Q: The target is the DNA/RNA-binding protein Alba-like domain-containing protein from Blepharisma stoltei.

Target sequence: MESEDNTIKVSAKSNPGSYIFEGKEKLKSKGSVAFHAIGGSIVNAVRASERLIDLGYATLTKFETSCIDEKDFNGQPRKVYKVVLQLARTPDFDSIYDEFEKKRATKN

Starting nanobody, numbered sequentially along the chain: QVKLEESGGGLVQAGGSLRLSCAASGSDVDDYIVGWFRQAPGKEREFVADIDLPEGFTYYADSVKGRFTIYRDNYKNTVYLQMNSLKPEDTAVYYCNAFDLDYLEDYWGQGTQVTVSS

Modelled complex:
């Protein structure tokens, strides 16, 4: 699986649950997921990553930080801090995934 | 299916306090993230606060940190948002959101209006 094809860009405006689901599906289809987050969205990326790990889907394989030069709304320069959290499937991924899908199939 | 009923909204003077309630029925929310979003007219919905009920951790938007407190009632299927030192910019419809950590789906309440007059 290509790591660059496994990217999810995280927003601070959504609850972390949406990224948990998207991350689980990326892990299924690509074998790994990389959450990219800047500034205020970093907390959501960490929360989604930790939940996927706690649920048994994944382990953290990469944690990178960087500082990016960007422009604000008015075109003024500013520094923005970015993280990339990459996760990979656990050995138990398929069994946990299959149990999740069974639960979804029986839900009213 | 979880159903959410918000209450506690209303009109309050700047500097005042309100407590919002999100009462859940239909299912226990012990394995949910429950929280609040708000939307002012003409603006995008924004995160306010939530509580990760399995872990007990709370999270706040920077704009409300130190003024708002989210907590659960240990005896009820209810999450509260205590809002202190209210400002006119806090005026919005406040929506409860409950995210089911087992099914990875969420549920929204109907919203409750909070209006802070200067």
């Amino acid at each position: 699986m290509e790591s660059e094809d496994n990217t999810i860009k995280v927003s601070a405006k959504s609850n972390p649950g949406s990224y948990i689901f998207e991350g689980k599906e990326k892990l299924k289809s690509k074998g790994s997921v990389a959450f990219h987050a800047i500034g205020g969205s970093i907390v959501n990326a960490v929360r989604a990553s930790e939940r996927l790990i706690d649920l048994g889907y994944a382990t953290l394989t990469k944690f990178e930080t960087s500082c990016i030069d960007e422009k604000d709304f008015n075109g003024q320069p500013r520094k923005v801090y970015k993280v990339v959290l990459q996760l990979a499937r656990t050995p138990d991924f398929d069994s946990i995934y299959d149990e999740f899908e069974k639960k979804r199939a029986t839900k009213n | 299916q979880v159903k959410l009923e918000e209450s506690g909204g209303g009109l309050v003077q700047a500097g005042g306090s309100l407590r919002l309630s999100c009462a859940a029925s239909g299912s226990d929310v012990d394995d949910y993230i429950v929280g609040w979003f708000r939307q002012a007219p003409g603006k995008e919905r924004e995160f306010v606060a939530d509580i990760d009920l399995p872990e007990g951790f709370t999270y706040y938007a920077d704009s409300v940190k130190g003024r708002f407190t989210i907590y659960r009632d240990n005896y009820k299927n209810t999450v509260y948002l205590q809002m202190n030192s209210l400002k006119p910019e806090d005026t919005a419809v406040y929506y409860c959101n409950a995210f089911d950590l087992d099914y990875l789906e969420d549920y929204w309440g109907q919203g409750t209006q909070v209006t802070v007059s200067s």

A: Every structure and outcome here is a prediction, and none rests on measured binding.

Q: In the binder, Asn97 of CDR3 hydrogen-bonds to target Asn15, and Tyr107 grazes target Lys107. Is the N97E/Y107W variant worse at binding than the starting design?

A: Yes, it is predicted to be worse, and no reliable pose emerges. A longer, charged glutamate may spoil the hydrogen bond, though the tryptophan could also be responsible.

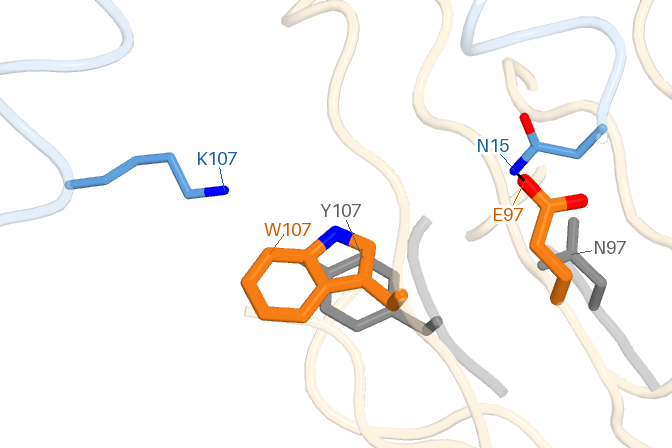
N97E/Y107W near target Asn15 and Lys107, with old side chains gray, new ones orange and target residues blue. Each close-up shows one of several predicted models, with close polar atoms joined by dashes; the text follows the consensus of the predictions, so the two can differ.

Q: Binder Pro54 in CDR2 has no lasting contact, Leu101 rests against target Arg51, and Asp102 forms a salt bridge with target Lys103. How does P54D/L101A/D102L change affinity?

A: It probably lowers it. The placement becomes uncertain, and lost packing, lost charge pairing or a loosened CDR2 could each contribute.

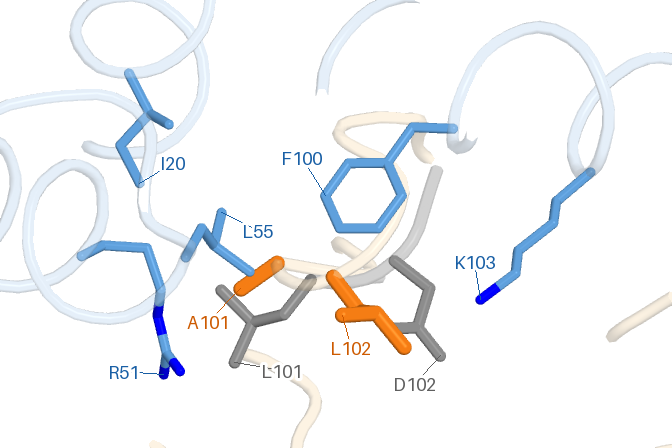
L101A and D102L with target Ile20, Arg51, Phe100 and Lys103.

Q: Binder Tyr59 in CDR2 lies against target Val43 and Arg47, and Tyr103 in CDR3 against target Lys103, Arg104 and Lys107. Would Y59H/Y103W be a gain or a loss?

A: A predicted loss, with no dependable pose. Both positions stay aromatic, so ring size or polarity may matter at one or both.

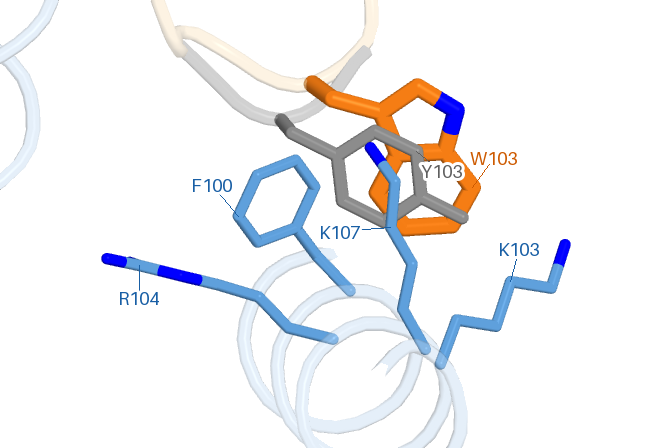
Y103W with target Phe100, Lys103, Arg104 and Lys107.

Q: Y103Q alone replaces the ring lying along those basic target side chains. Is this variant worse than the starting design?

A: Yes, the prediction is worse, and the docking is unresolved. Tyrosine's flat face may cover the long stems of lysine and arginine better than flexible glutamine does.

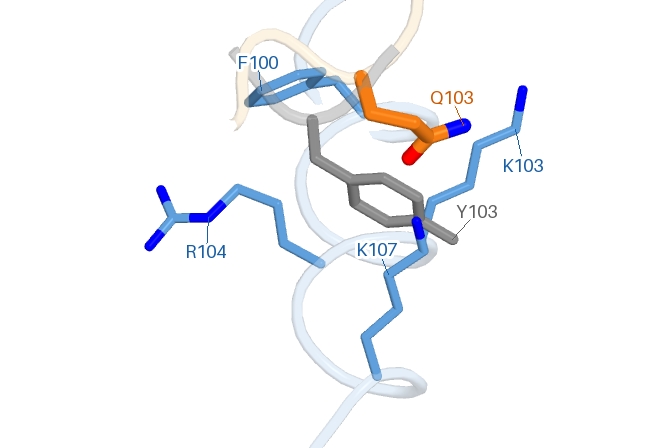
Y103Q with target Phe100, Lys103, Arg104 and Lys107.

Q: P54T/L101R changes the binder's noncontacting proline and the leucine against target Arg51. What happens to affinity?

A: It probably falls, and no clear pose is found. The new arginine could be repelled by target Arg51, although the proline swap cannot be ruled out.

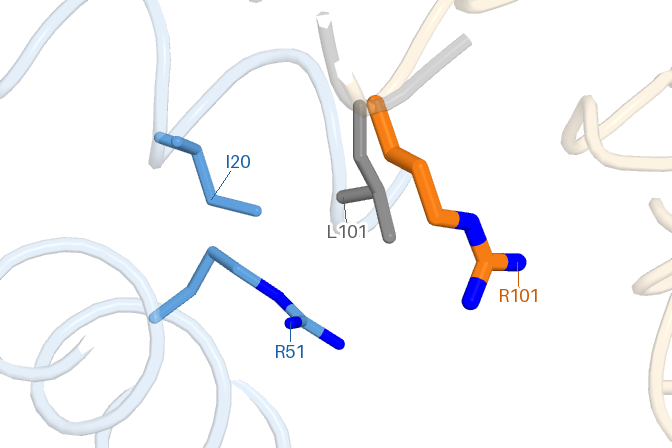
L101R with target Ile20 and Arg51.

Q: Binder Tyr59 touches target Val43 and Arg47, while Leu104 in CDR3 nestles against target Ile20, Phe21, Lys24 and Phe100. Would Y59E/L104I be a gain or a loss?

A: An expected loss, without a trustworthy pose. Glutamate gives up the ring's packing and isoleucine branches closer to the backbone, and either might disturb the fit.

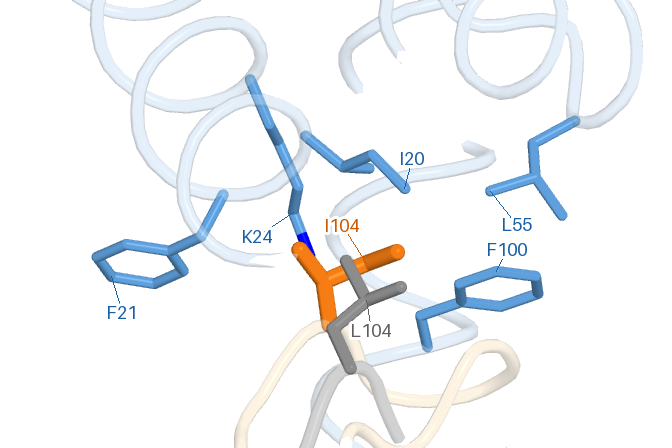
L104I with target Ile20, Phe21, Lys24 and Phe100.

Q: Binder Glu55 in CDR2 only brushes target Arg51. Is the E55R variant worse than the starting design?

A: No, it is predicted to be better, and it becomes the current lead. Arg55 forms salt bridges with target Glu50 and Asp54 and lies against target Arg51. Facing these acids with a positive charge instead of a negative one seems to outweigh the like charge of Arg51.

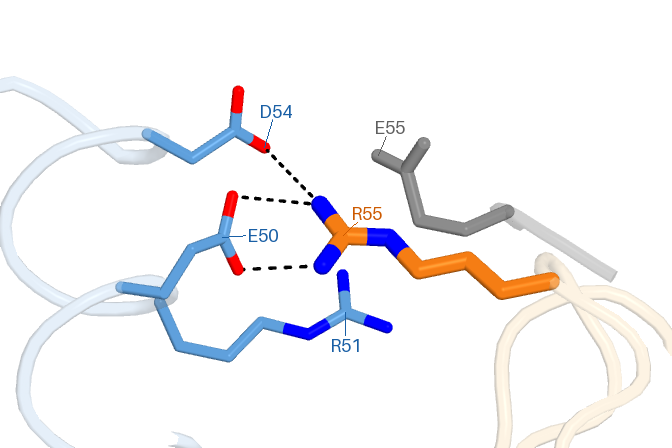
E55R with target Glu50, Arg51 and Asp54.

Q: Binder Phe99 in CDR3 sits against target Gly17. How does F99W change the current lead's affinity?

A: It probably lowers it sharply, leaving no reliable pose. Glycine lets a ring come close to the helix backbone, but the larger indole may not fit with the rest of CDR3 as it stands.

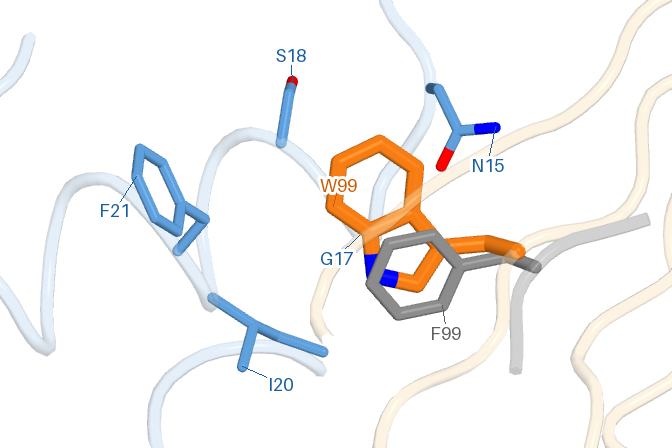
F99W with target Asn15, Gly17, Ser18 and Phe21.

Q: Binder Arg55 pairs with target Glu50 and Asp54, and Phe99 covers target Gly17. Would R55K/F99V be a gain or a loss?

A: A large predicted loss, with the placement uncertain. Lysine keeps the charge but may span the acids less well, and valine offers much less surface than a ring. Their effects cannot be separated.

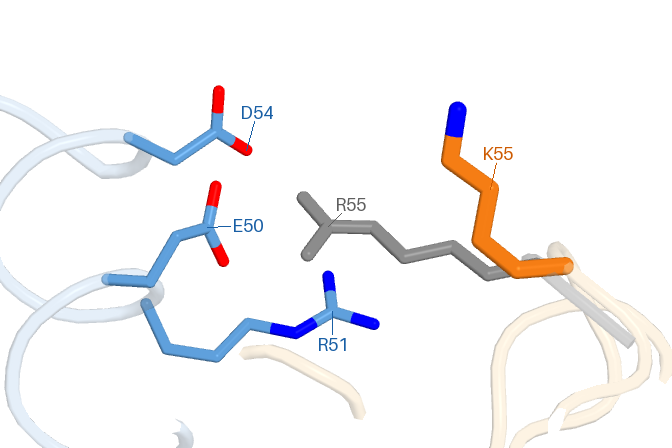
R55K, overlaid on the parent design's pose, with target Glu50, Arg51 and Asp54.

Q: In the current lead, Phe99 covers target Gly17, Asp102 now just skims target Phe100, and Leu104 touches target Ile20, Phe21, Lys24 and Phe100. Is F99W/D102L/L104E worse?

A: No, it is computed to be better and becomes the current lead. Trp99 spreads over target Asn15, Gly17, Ser18 and Phe21. Leu102 lies against target Phe100 and Arg104, with a backbone hydrogen bond to the latter. Glu104 still touches target Phe21 and Phe100, and adds salt bridges to target Lys24 and Arg104.

Meanwhile, binder Leu101 leaves target Arg51, Tyr103 leaves target Lys103, and Glu105 loses its salt bridge to target Arg104. Since F99W alone fares badly, the swaps probably work together, resettling the loop so that the indole fits.

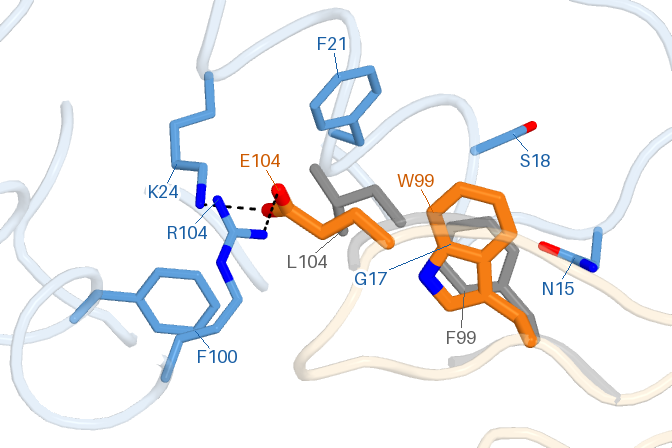
L104E and F99W, with the parent binder overlaid on the variant's pose, beside target Asn15, Phe21, Lys24, Phe100 and Arg104.

Q: Binder Arg55 bridges target Glu50 and Asp54, and Tyr59 leans on target Arg47. How does R55F/Y59Q change affinity?

A: It probably lowers it greatly, and the docking is unresolved. Phenylalanine cannot form salt bridges and glutamine lacks the ring, so both may contribute.

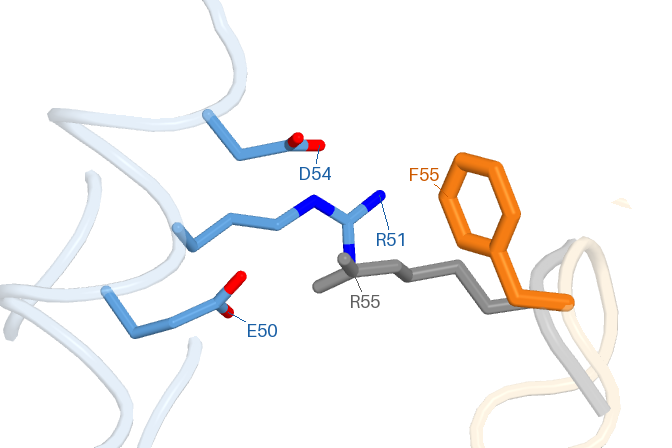
R55F, overlaid on the parent design's pose, with target Glu50, Arg51 and Asp54.

Q: Binder Ile33 in CDR1 lightly touches target Pro16, Gly17 and Arg47. Would I33Q be a gain or a loss?

A: A large predicted loss, with no dependable pose. Such light contacts hardly explain it. Isoleucine may support the neighboring binder loops in a way that polar glutamine cannot.

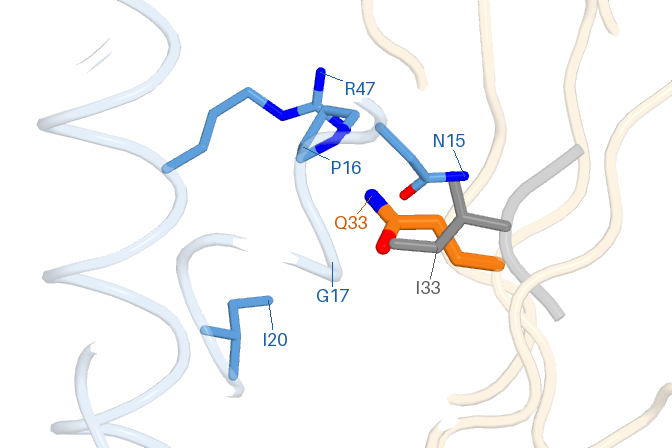
I33Q with target Asn15, Pro16, Gly17 and Arg47.

Q: Binder Trp99 covers target Asn15, Gly17, Ser18 and Phe21. Is the W99H variant worse than the current lead?

A: Yes, far worse in the prediction, and no clear pose is found. Histidine is smaller and more polar, and probably cannot fill the space that tryptophan occupies in this version of CDR3.

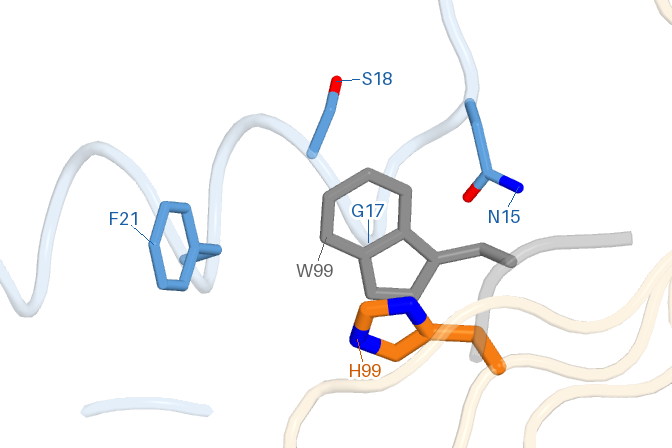
W99H with target Asn15, Gly17, Ser18 and Phe21.

Q: Binder Phe57 in CDR2 has no persistent contact, and Asp106 in CDR3 now only grazes target Asn15. How does F57I/D106E change affinity?

A: It probably raises it greatly, and this variant becomes the current lead. Glu106 hydrogen-bonds to the backbone of target Asn15, plausibly thanks to its extra reach. Ile57 has no lasting contact either, but could act indirectly, so neither swap can take sole credit.

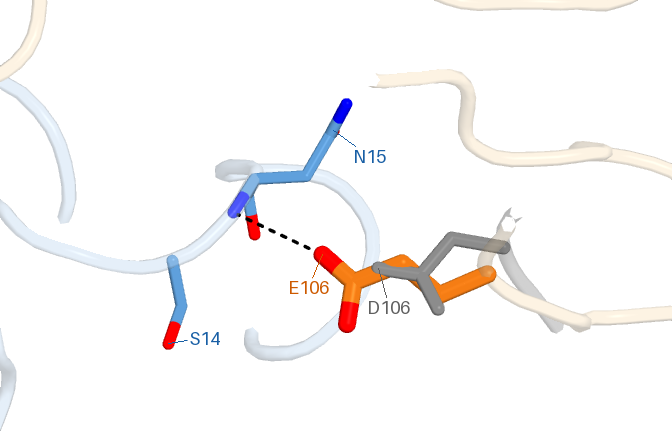
D106E with target Ser14 and Asn15.

Q: Binder Tyr32 in CDR1 and Gly56 in CDR2 make no regular contact, while Tyr103 rests on target Arg104. Would Y32F/G56D/Y103T be a gain or a loss?

A: Neither one, by prediction, so the current lead stays. Phe32 and Asp56 remain out of contact, Thr103 makes a backbone hydrogen bond to target Arg104, and binder Tyr59 regains target Val43. Binder Asp31 loses a salt bridge to target Lys107, and Leu102 loses both its packing with target Phe100 and its backbone bond to Arg104. These shifts may roughly cancel.

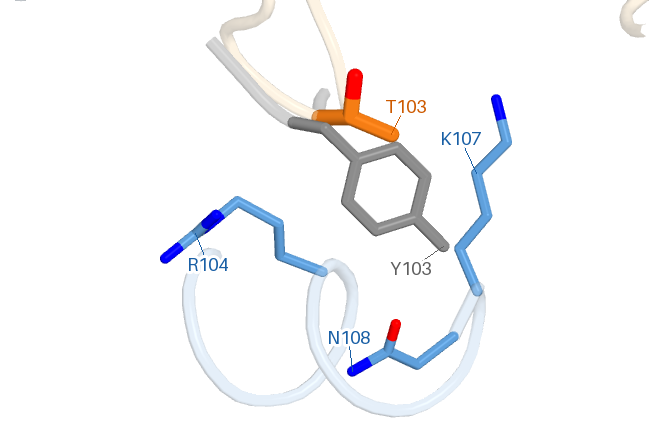
Y103T with target Arg104, Lys107 and Asn108.

Q: Y103T alone removes the ring from target Arg104. Is that variant worse than the current lead?

A: Yes, it is predicted to be worse. Thr103 makes the same backbone bond, and binder Asp31 and Leu102 lose the same contacts. Tyrosine may help hold the loop in place, though the contacts do not clearly explain why the accompanying swaps offset its removal.

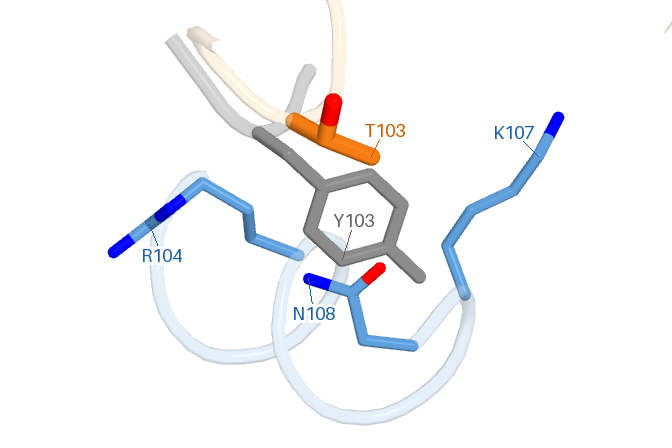
Y103T alone, beside target Arg104, Lys107 and Asn108.

Q: Y32F/G56D changes only the two noncontacting binder positions. What happens to affinity?

A: It probably stays about the same, and the swaps are not kept. Neither new residue settles on the target. Binder Tyr103 picks up target Lys107, while Asp31 loses its salt bridge there and Glu106 its bond to target Asn15. That bond alone may therefore not explain the benefit of F57I/D106E.

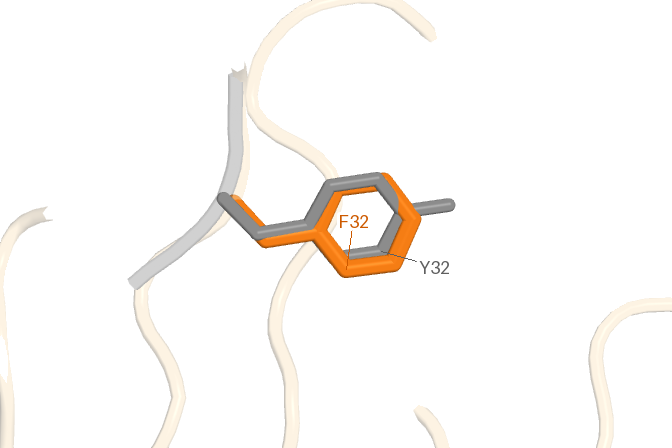
Y32F, with no target residue close enough to draw.

Q: Binder Asp28 in CDR1 has no sustained contact with the target. Would D28T be a gain or a loss?

A: Neither one is expected, and the current lead stays. Thr28 also stays clear, which suggests that this position lies outside the interface.

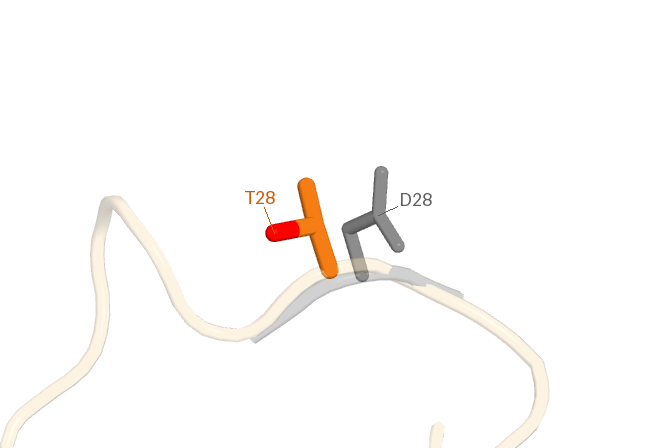
D28T, with no target residue close enough to draw.

Q: Which design is best overall?

A: The one carrying E55R/F57I/F99W/D102L/L104E/D106E. It is predicted to bind far better than the starting design, with a confidently modelled interface.

Its sequence is: QVKLEESGGGLVQAGGSLRLSCAASGSDVDDYIVGWFRQAPGKEREFVADIDLPRGITYYADSVKGRFTIYRDNYKNTVYLQMNSLKPEDTAVYYCNAWDLLYEEEYWGQGTQVTVSS

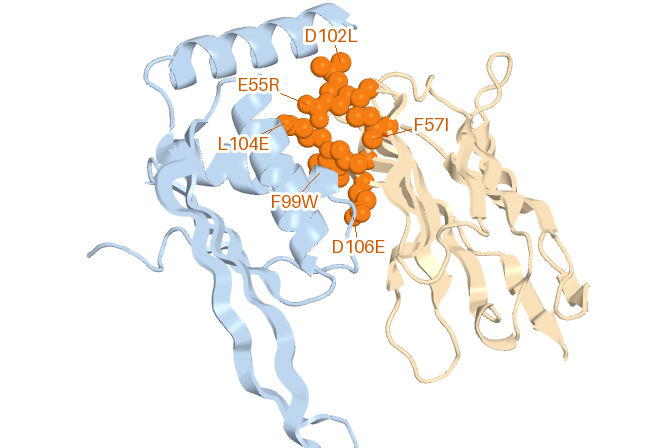
The final complex, with the target pale blue, the binder pale orange and side chains that differ from the start as orange spheres.

Q: What does this target want from a binder?

A: The predictions favor matching its charges patch by patch. In CDR2, Asp50 and Asp52 pair with target Arg47 and Arg51, and Tyr59 lies against Arg47. Position 55 favors arginine, which reaches target Glu50 and Asp54.

In CDR3, they favor a combination: a broad tryptophan at 99 over target Gly17 and Phe21, a nonpolar leucine at 102 against target Phe100, and a glutamate at 104 between target Lys24 and Arg104. Position 103 does best keeping its tyrosine against target Arg104.

The target loop from Lys13 to Asn15 is held by binder Ile33, Asn97 and Glu106, along with framework residues Phe37, Glu44 and Arg45. Glu106 is favored together with Ile57.

The predictions argue against glutamine at 33, histidine at 99, glutamine or threonine alone at 103, and tryptophan at 99 without its companion swaps. Every variant replacing Arg55 or Tyr59 also fares worse, though always alongside another change. The swaps tried at 28, 32 and 56 offer no predicted gain.